Mutants of a minibinder against CheY

The target was the chemotaxis protein CheY from Acidobacteriota: MPRILVIDDSALMREVLGRHLEKAGFDVEAWMPDSVFEVSERLAATKPDLVLCDYQMPGVNGLSVAKMALKADPRPKVVVLTAFRDPEIEANLKKFGVARVLHKPLKAAPLIEALQEILQASSA

The starting design was an 83-residue minibinder: NNSENEEDDERFFEKVIKFVKEQGLDLSGVDLNSGKSLAEKIRALMKFIEAYAFKSDDLEMTMRLALRYQRLEKIYERLKRQQ

The two are predicted to dock like this:
């Protein structure tokens, strides 16, 4: 069962994503760090196959969180799920190794399909 | 205190109410009585959104509500601290 770590500053979003992704067959943990410096330890403890991370989080830079996740060993796939739309930011995230940038709101099927595709892809 | 923030809070609350109604969601069970404080009305709306989110199979709508819920929650916590 693939393990997903959801990082989002909205408690309701964490609960809702958890419920829908668990129903789809994922093992989900949802979390909001107090600082970006907590990310490495949490990834070492959780060892997720995928990190699903928000971009706009007050007090915690979403790009920095994604970068920290991409440095983890074992290295998870990283997907950014954001309400923010900026092609330059998307290009920058992909440059650092984020597998995909998805935009809120979206339907469950496209979200689940994207995550499954990413988890099935061999790491480059 | 800032009366502009209170007007912004009320305006945002009313925008969320309008949004929920425009989506066809039924607010008749939500106590928005004129005698209630803004904090009480916000809490009632938050409970409605929670109930919808926990039973709904519509992730997209739930996400749209959750984004608004996040701001409502911040307003509610601020108003509770000011009591």

The site on CheY combined a helical face, carrying Leu12, Met13, Glu15, Val16, Leu17, Arg19, His20 and Lys23, with Asp9, Ala83 and the stretch from Lys104 to Ala108. The binder met it with its second and third helices and the loop between them. All structures were computed, and every effect on binding came from calculation rather than experiment. Each mutant was made from, and compared with, the best binder so far, called the working design.

I'd call threonine in place of Leu59 a heavy loser for predicted binding. Leucine, early in the third helix, had rested against the target's His20 and Ala108. Threonine reached both and added a hydrogen bond to His20, but binder Glu60 lost touch with target Pro105. The new bond probably could not repay the loss of leucine's larger nonpolar surface.

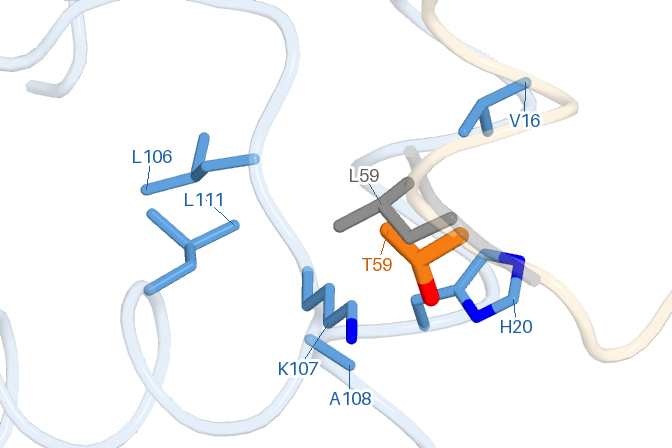
Threonine in place of Leu59 near target His20 and Ala108, with the old side chain gray, the new one orange and target residues blue. Each close-up shows one of several predicted models, with close polar atoms joined by dashes; only those that persist from model to model count as bonds in the text.

With lysine in place of Phe54, predicted binding appeared unaffected. The phenylalanine, on the second helix, had touched the target's Leu12 and Glu15. Lysine kept only Glu15, while binder Leu59 picked up target Val16. The ring seemed dispensable, but without a gain the mutation was not carried forward.

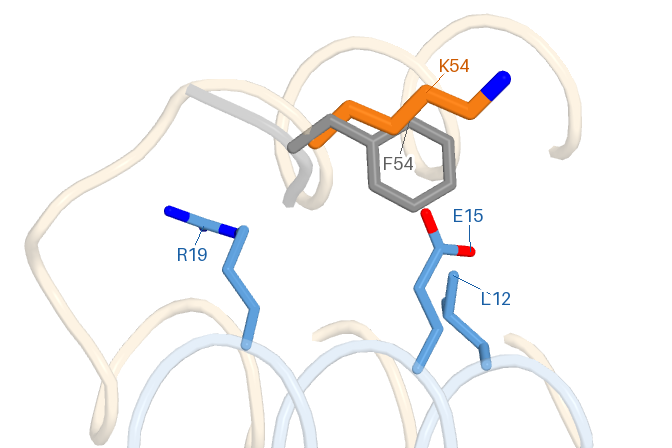
Lysine in place of Phe54, with target Leu12, Glu15 and Arg19.

The mutant with asparagine in place of Arg64 was predicted to bind about as tightly as the working design. Both side chains leaned from the third helix onto the target's Pro105, which suggested that this contact needed neither arginine's length nor its charge. Arg64 stayed.

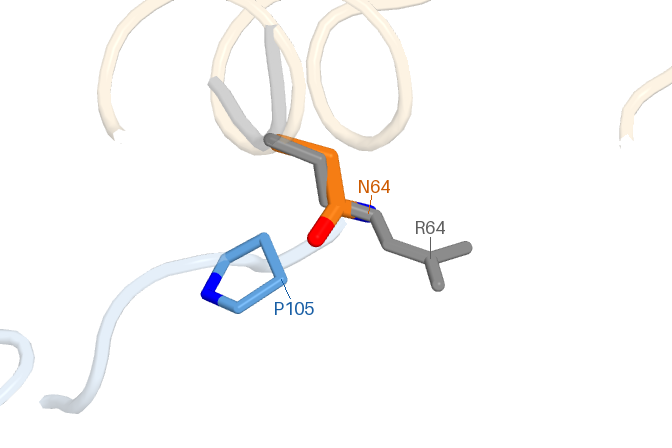
Asparagine in place of Arg64, beside target Pro105.

If arginine were put in place of Leu67, the modelling indicated, binding would probably be little changed. Leucine had lain against the target's Met13, Ala83 and Lys104, whereas arginine found no lasting partner. The contacts did not explain why that loss cost so little, and the leucine was retained.

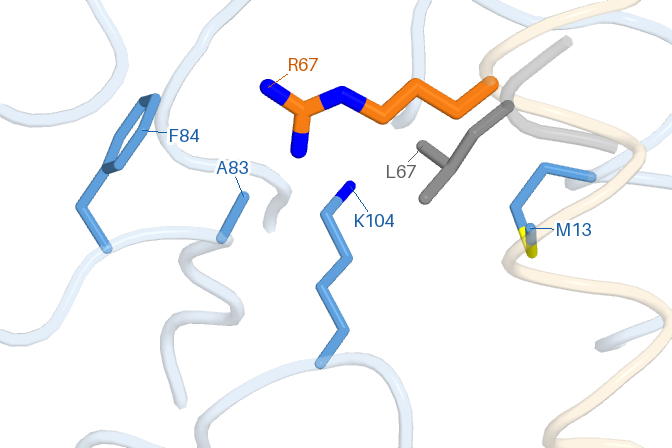
Arginine in place of Leu67, with target Met13, Ala83, Phe84 and Lys104.

The thing to know about tryptophan in place of Glu60 was that it greatly weakened the computed interaction. Glutamate had run along the target's Pro105, Leu106 and Lys107. Tryptophan instead met Ala83 and Lys104, and its backbone hydrogen-bonded to that of Leu106. Binder Phe54 gained contacts, but Ala53 and Ser56 lost their backbone hydrogen bonds to target Arg19, and binder Asp57 traded its salt bridge from target Lys23 to Lys107. Accommodating the bulky ring apparently disturbed the binder loop's hold, and the mutant was dropped.

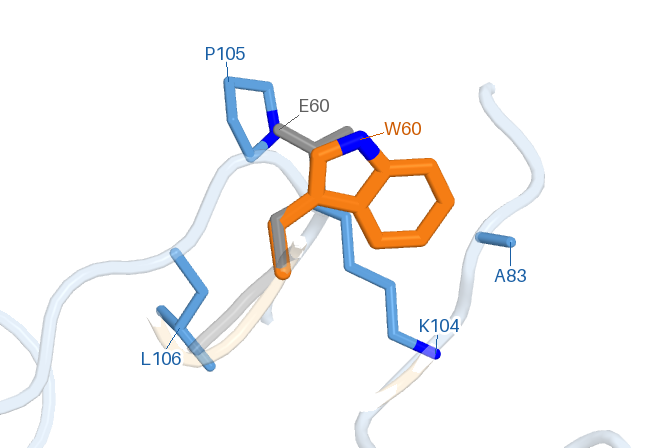
Tryptophan in place of Glu60, the old binder laid onto the new pose, with target Ala83, Lys104, Pro105 and Leu106.

Once leucine was introduced in place of Asp58, the modelled interaction persisted essentially unaltered. Either residue at this loop position only grazed the target's His20. Nearby, binder Phe54 gave up target Glu15 and gained a backbone hydrogen bond to Arg19, perhaps an even exchange. Asp58 remained.

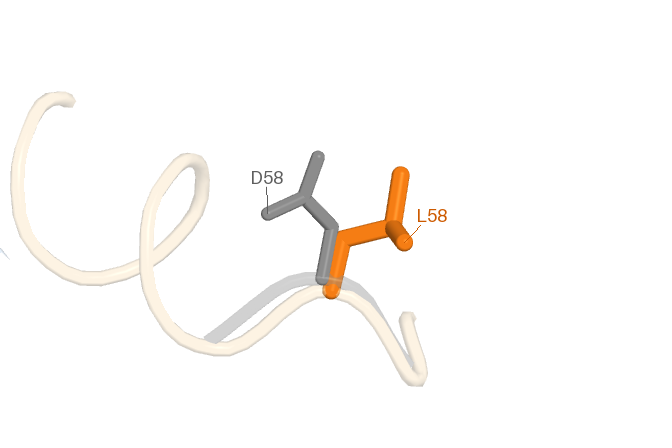
Leucine in place of Asp58, with no target residue near enough to draw.

I'd call tyrosine in place of Phe54 neutral for predicted binding. Like lysine, tyrosine stayed against the target's Glu15 and let go of Leu12. Its hydroxyl formed no hydrogen bond across the interface, and the working design was unchanged.

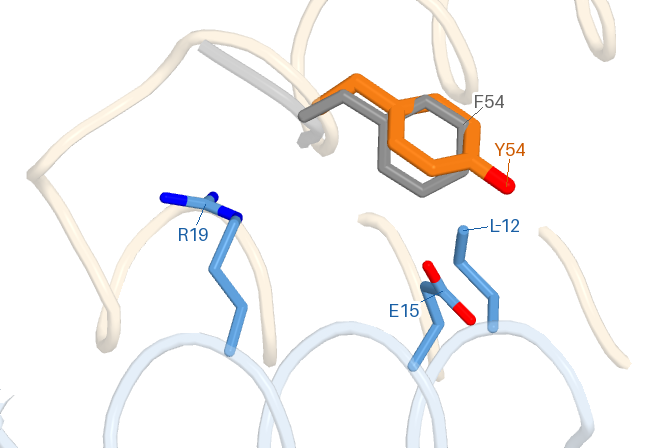
Tyrosine in place of Phe54, with target Leu12, Glu15 and Arg19.

With tyrosines in place of both Ala53 and Met63, predicted binding appeared sharply diminished. The mutant could not be placed reliably on CheY, so its contacts were unknown. Ala53 had sat against the target's Leu12 and bonded through its backbone to Arg19, while Met63 had reached among the target's Met13, Leu17, Lys104, Pro105 and Leu106. A rigid ring could plausibly crowd either spot, but the two effects could not be separated. Neither mutation was kept.

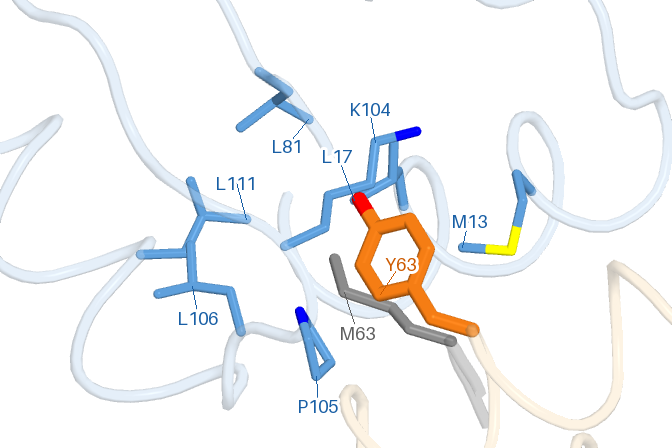
Tyrosine in place of Met63, among target residues including Met13, Leu17, Lys104, Pro105 and Leu106.

The mutant with histidine in place of Gln70 was predicted to bind more tightly than the working design. Glutamine, farther along the third helix, had hydrogen-bonded to the target's Asp9. Histidine preserved that bond and also settled against Asp9 and Ser10. Its flat, polar ring probably suited this target loop by adding packing without sacrificing the bond. This mutant became the working design.

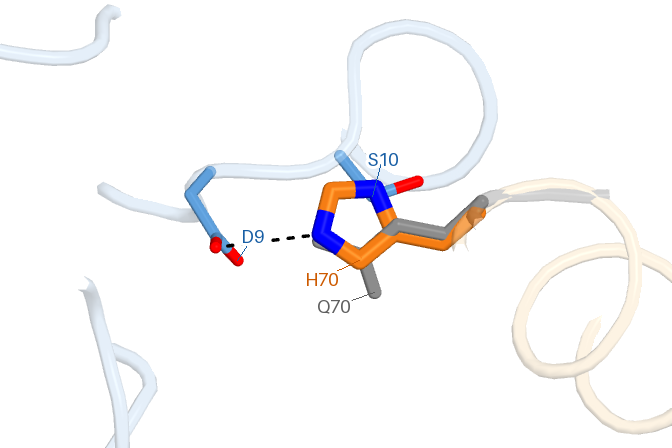
Histidine in place of Gln70, with target Asp9 and Ser10.

If histidine were also put in place of Phe54, binding would be expected to stay about the same. In the working design, phenylalanine now touched only the target's Glu15. Histidine kept that contact and added a hydrogen bond to it, which may have been worth little more than the bonds to water it replaced. Phe54 stayed.

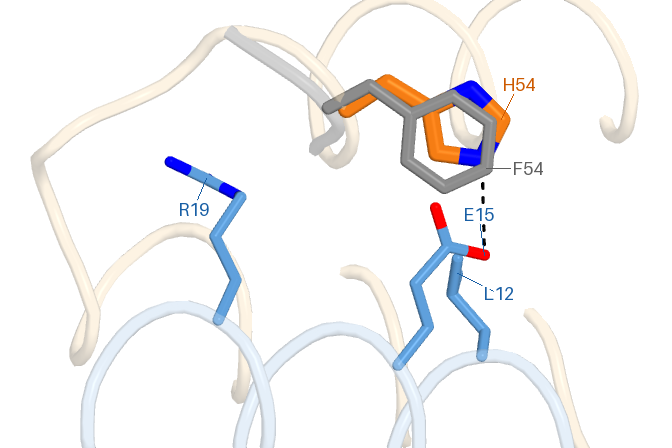
Histidine in place of Phe54, with target Leu12, Glu15 and Arg19.

The thing to know about aspartate in place of Lys55 was that it left the predicted interaction much as it was. Lysine, at the end of the second helix, had only brushed the target's Arg19. Aspartate offered a complementary charge but made no stable contact, perhaps because it was too short, and it was not adopted.

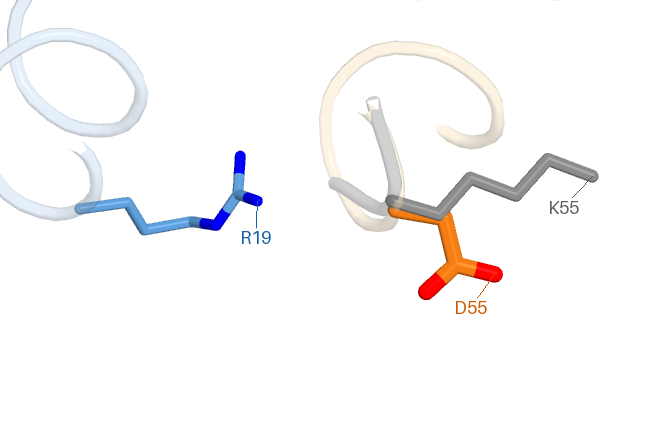
Aspartate in place of Lys55, near target Arg19.

Once alanine was introduced in place of Thr62, the computed interaction strengthened. Both residues faced the target's Val16 from the third helix, and binder Ala53 actually lost its backbone hydrogen bond to target Arg19, so the contacts alone did not account for the gain. Alanine favors a helix more than branched threonine does, and a smaller side chain may have fitted more easily against the valine. Ala62 joined His70 in the working design.

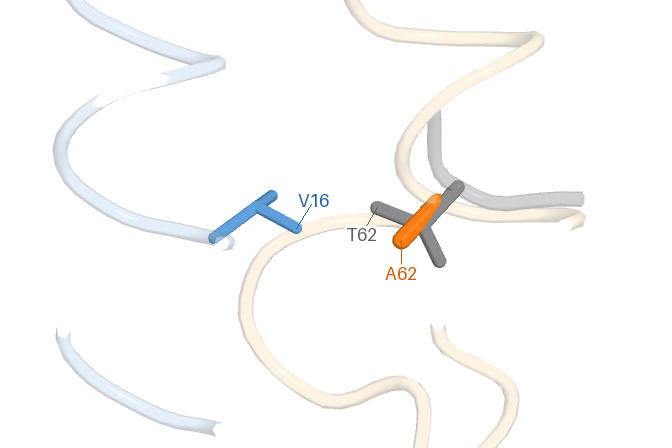
Alanine in place of Thr62, beside target Val16.

I'd call threonine in place of Asp57, together with arginine in place of Leu59, a loser for predicted binding by a wide margin. Aspartate had formed salt bridges with the target's Arg19 and Lys23, whereas threonine merely skimmed its Lys107. Arginine gave up leucine's packing on target His20 and Ala108 without a steady replacement, and the binder sat differently on CheY. Either loss could have contributed, and the pair was discarded.

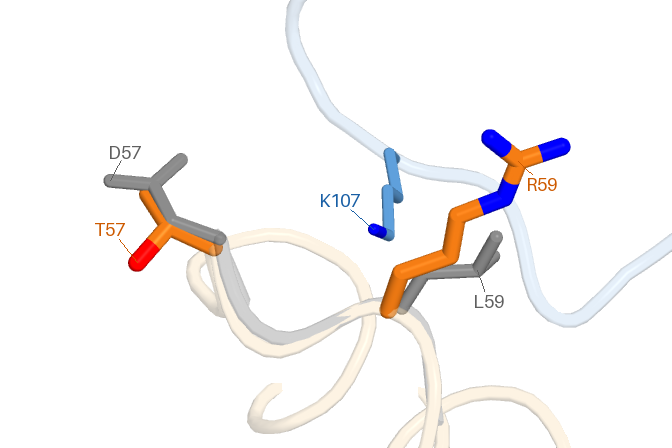
Threonine in place of Asp57 and arginine in place of Leu59, the old binder laid onto the new pose, with target Lys107.

With serine in place of Ala62, modelled binding appeared unaffected. Serine still touched the target's Val16, and binder Ala53 regained its backbone hydrogen bond to target Arg19. Since serine is polar and a poorer helix former than alanine, small size seemed the likelier advantage over threonine. Ala62 was retained.

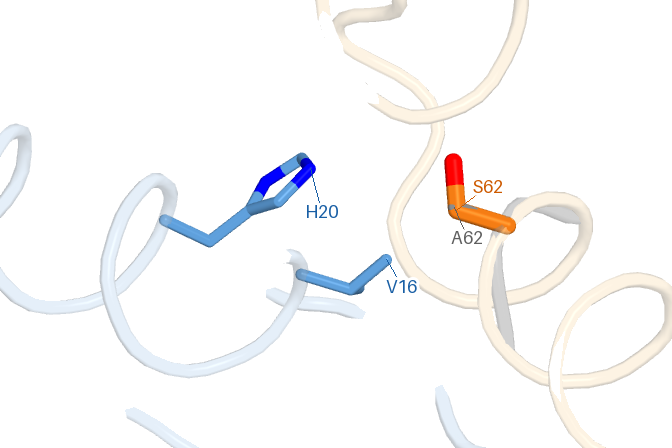
Serine in place of Ala62, with target Val16 and His20.

The mutant with lysine in place of Phe54 and histidine in place of Tyr69 was computed to bind more tightly than the working design. Where phenylalanine had met only the target's Glu15, lysine lay along Leu12 and Glu15 and formed a salt bridge with the latter. Histidine, on the third helix, kept tyrosine's contact with target Leu12. The salt bridge was a plausible contributor, but lysine alone had been neutral in the starting design and histidine was never tried alone here, so neither could take the credit. Both were carried forward.

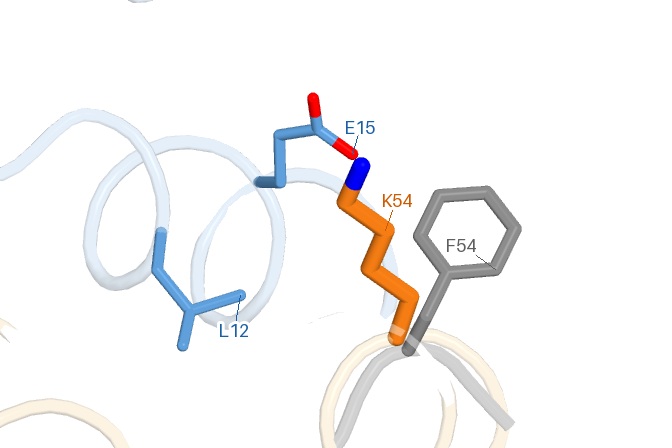
Lysine in place of Phe54, with target Leu12 and Glu15.

If glutamine were put in place of Glu60, predicted binding would be more or less untouched. Glutamate had rested on the target's Leu106 and Lys107, and glutamine kept both while adding Pro105. Shape apparently mattered more than negative charge here, despite the neighboring target lysine. Glu60 stayed.

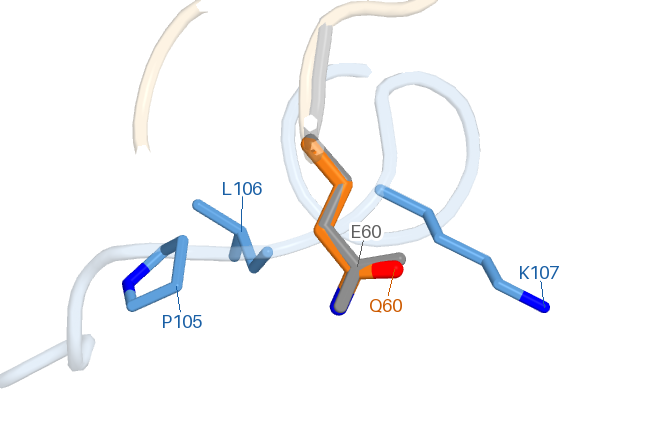
Glutamine in place of Glu60, with target Pro105, Leu106 and Lys107.

The best design overall carried lysine in place of Phe54, alanine in place of Thr62, and histidines in place of Tyr69 and Gln70. Its interface was modelled with confidence, and its predicted binding was far better than that of the start. Its sequence was: NNSENEEDDERFFEKVIKFVKEQGLDLSGVDLNSGKSLAEKIRALMKFIEAYAKKSDDLEMAMRLALRHHRLEKIYERLKRQQ

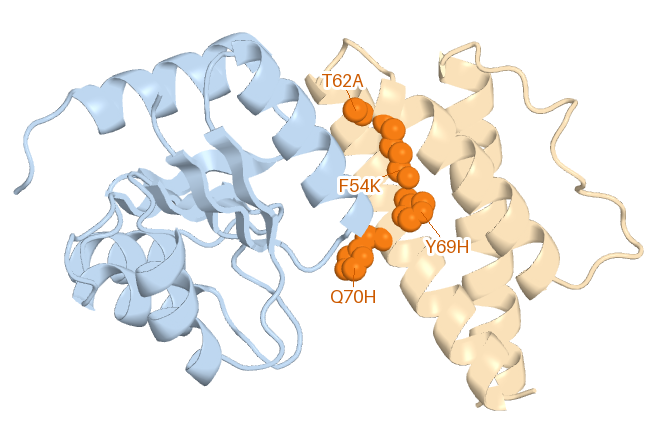
The whole final complex, with CheY pale blue, the binder pale orange and the side chains that differ from the start as orange spheres.

Against this target, the predictions favored a helix with a nonpolar center and polar contacts on either side. In the binder, that meant leucine at 59 against target His20 and Ala108, and a small residue, alanine or serine, at 62 against target Val16. The best design also kept Met63 between the target's helix and its Lys104 to Leu106 stretch, Ala53 and Ala66 against target Leu12, and the acidic Asp57 paired with target Arg19 and Lys23, although none of these was varied alone. At the edges, the predictions favored histidine at 70 against target Asp9 and Ser10 and, as a pair, lysine at 54 by target Glu15 and histidine at 69 by target Leu12.

Binder positions 55, 58, 64 and 67 tolerated the replacements tried, and 60 accepted glutamate or glutamine. The predictions argued against a short polar residue at 59, a bulky ring at 60, tyrosines at 53 and 63 together, and giving up Asp57 along with Leu59.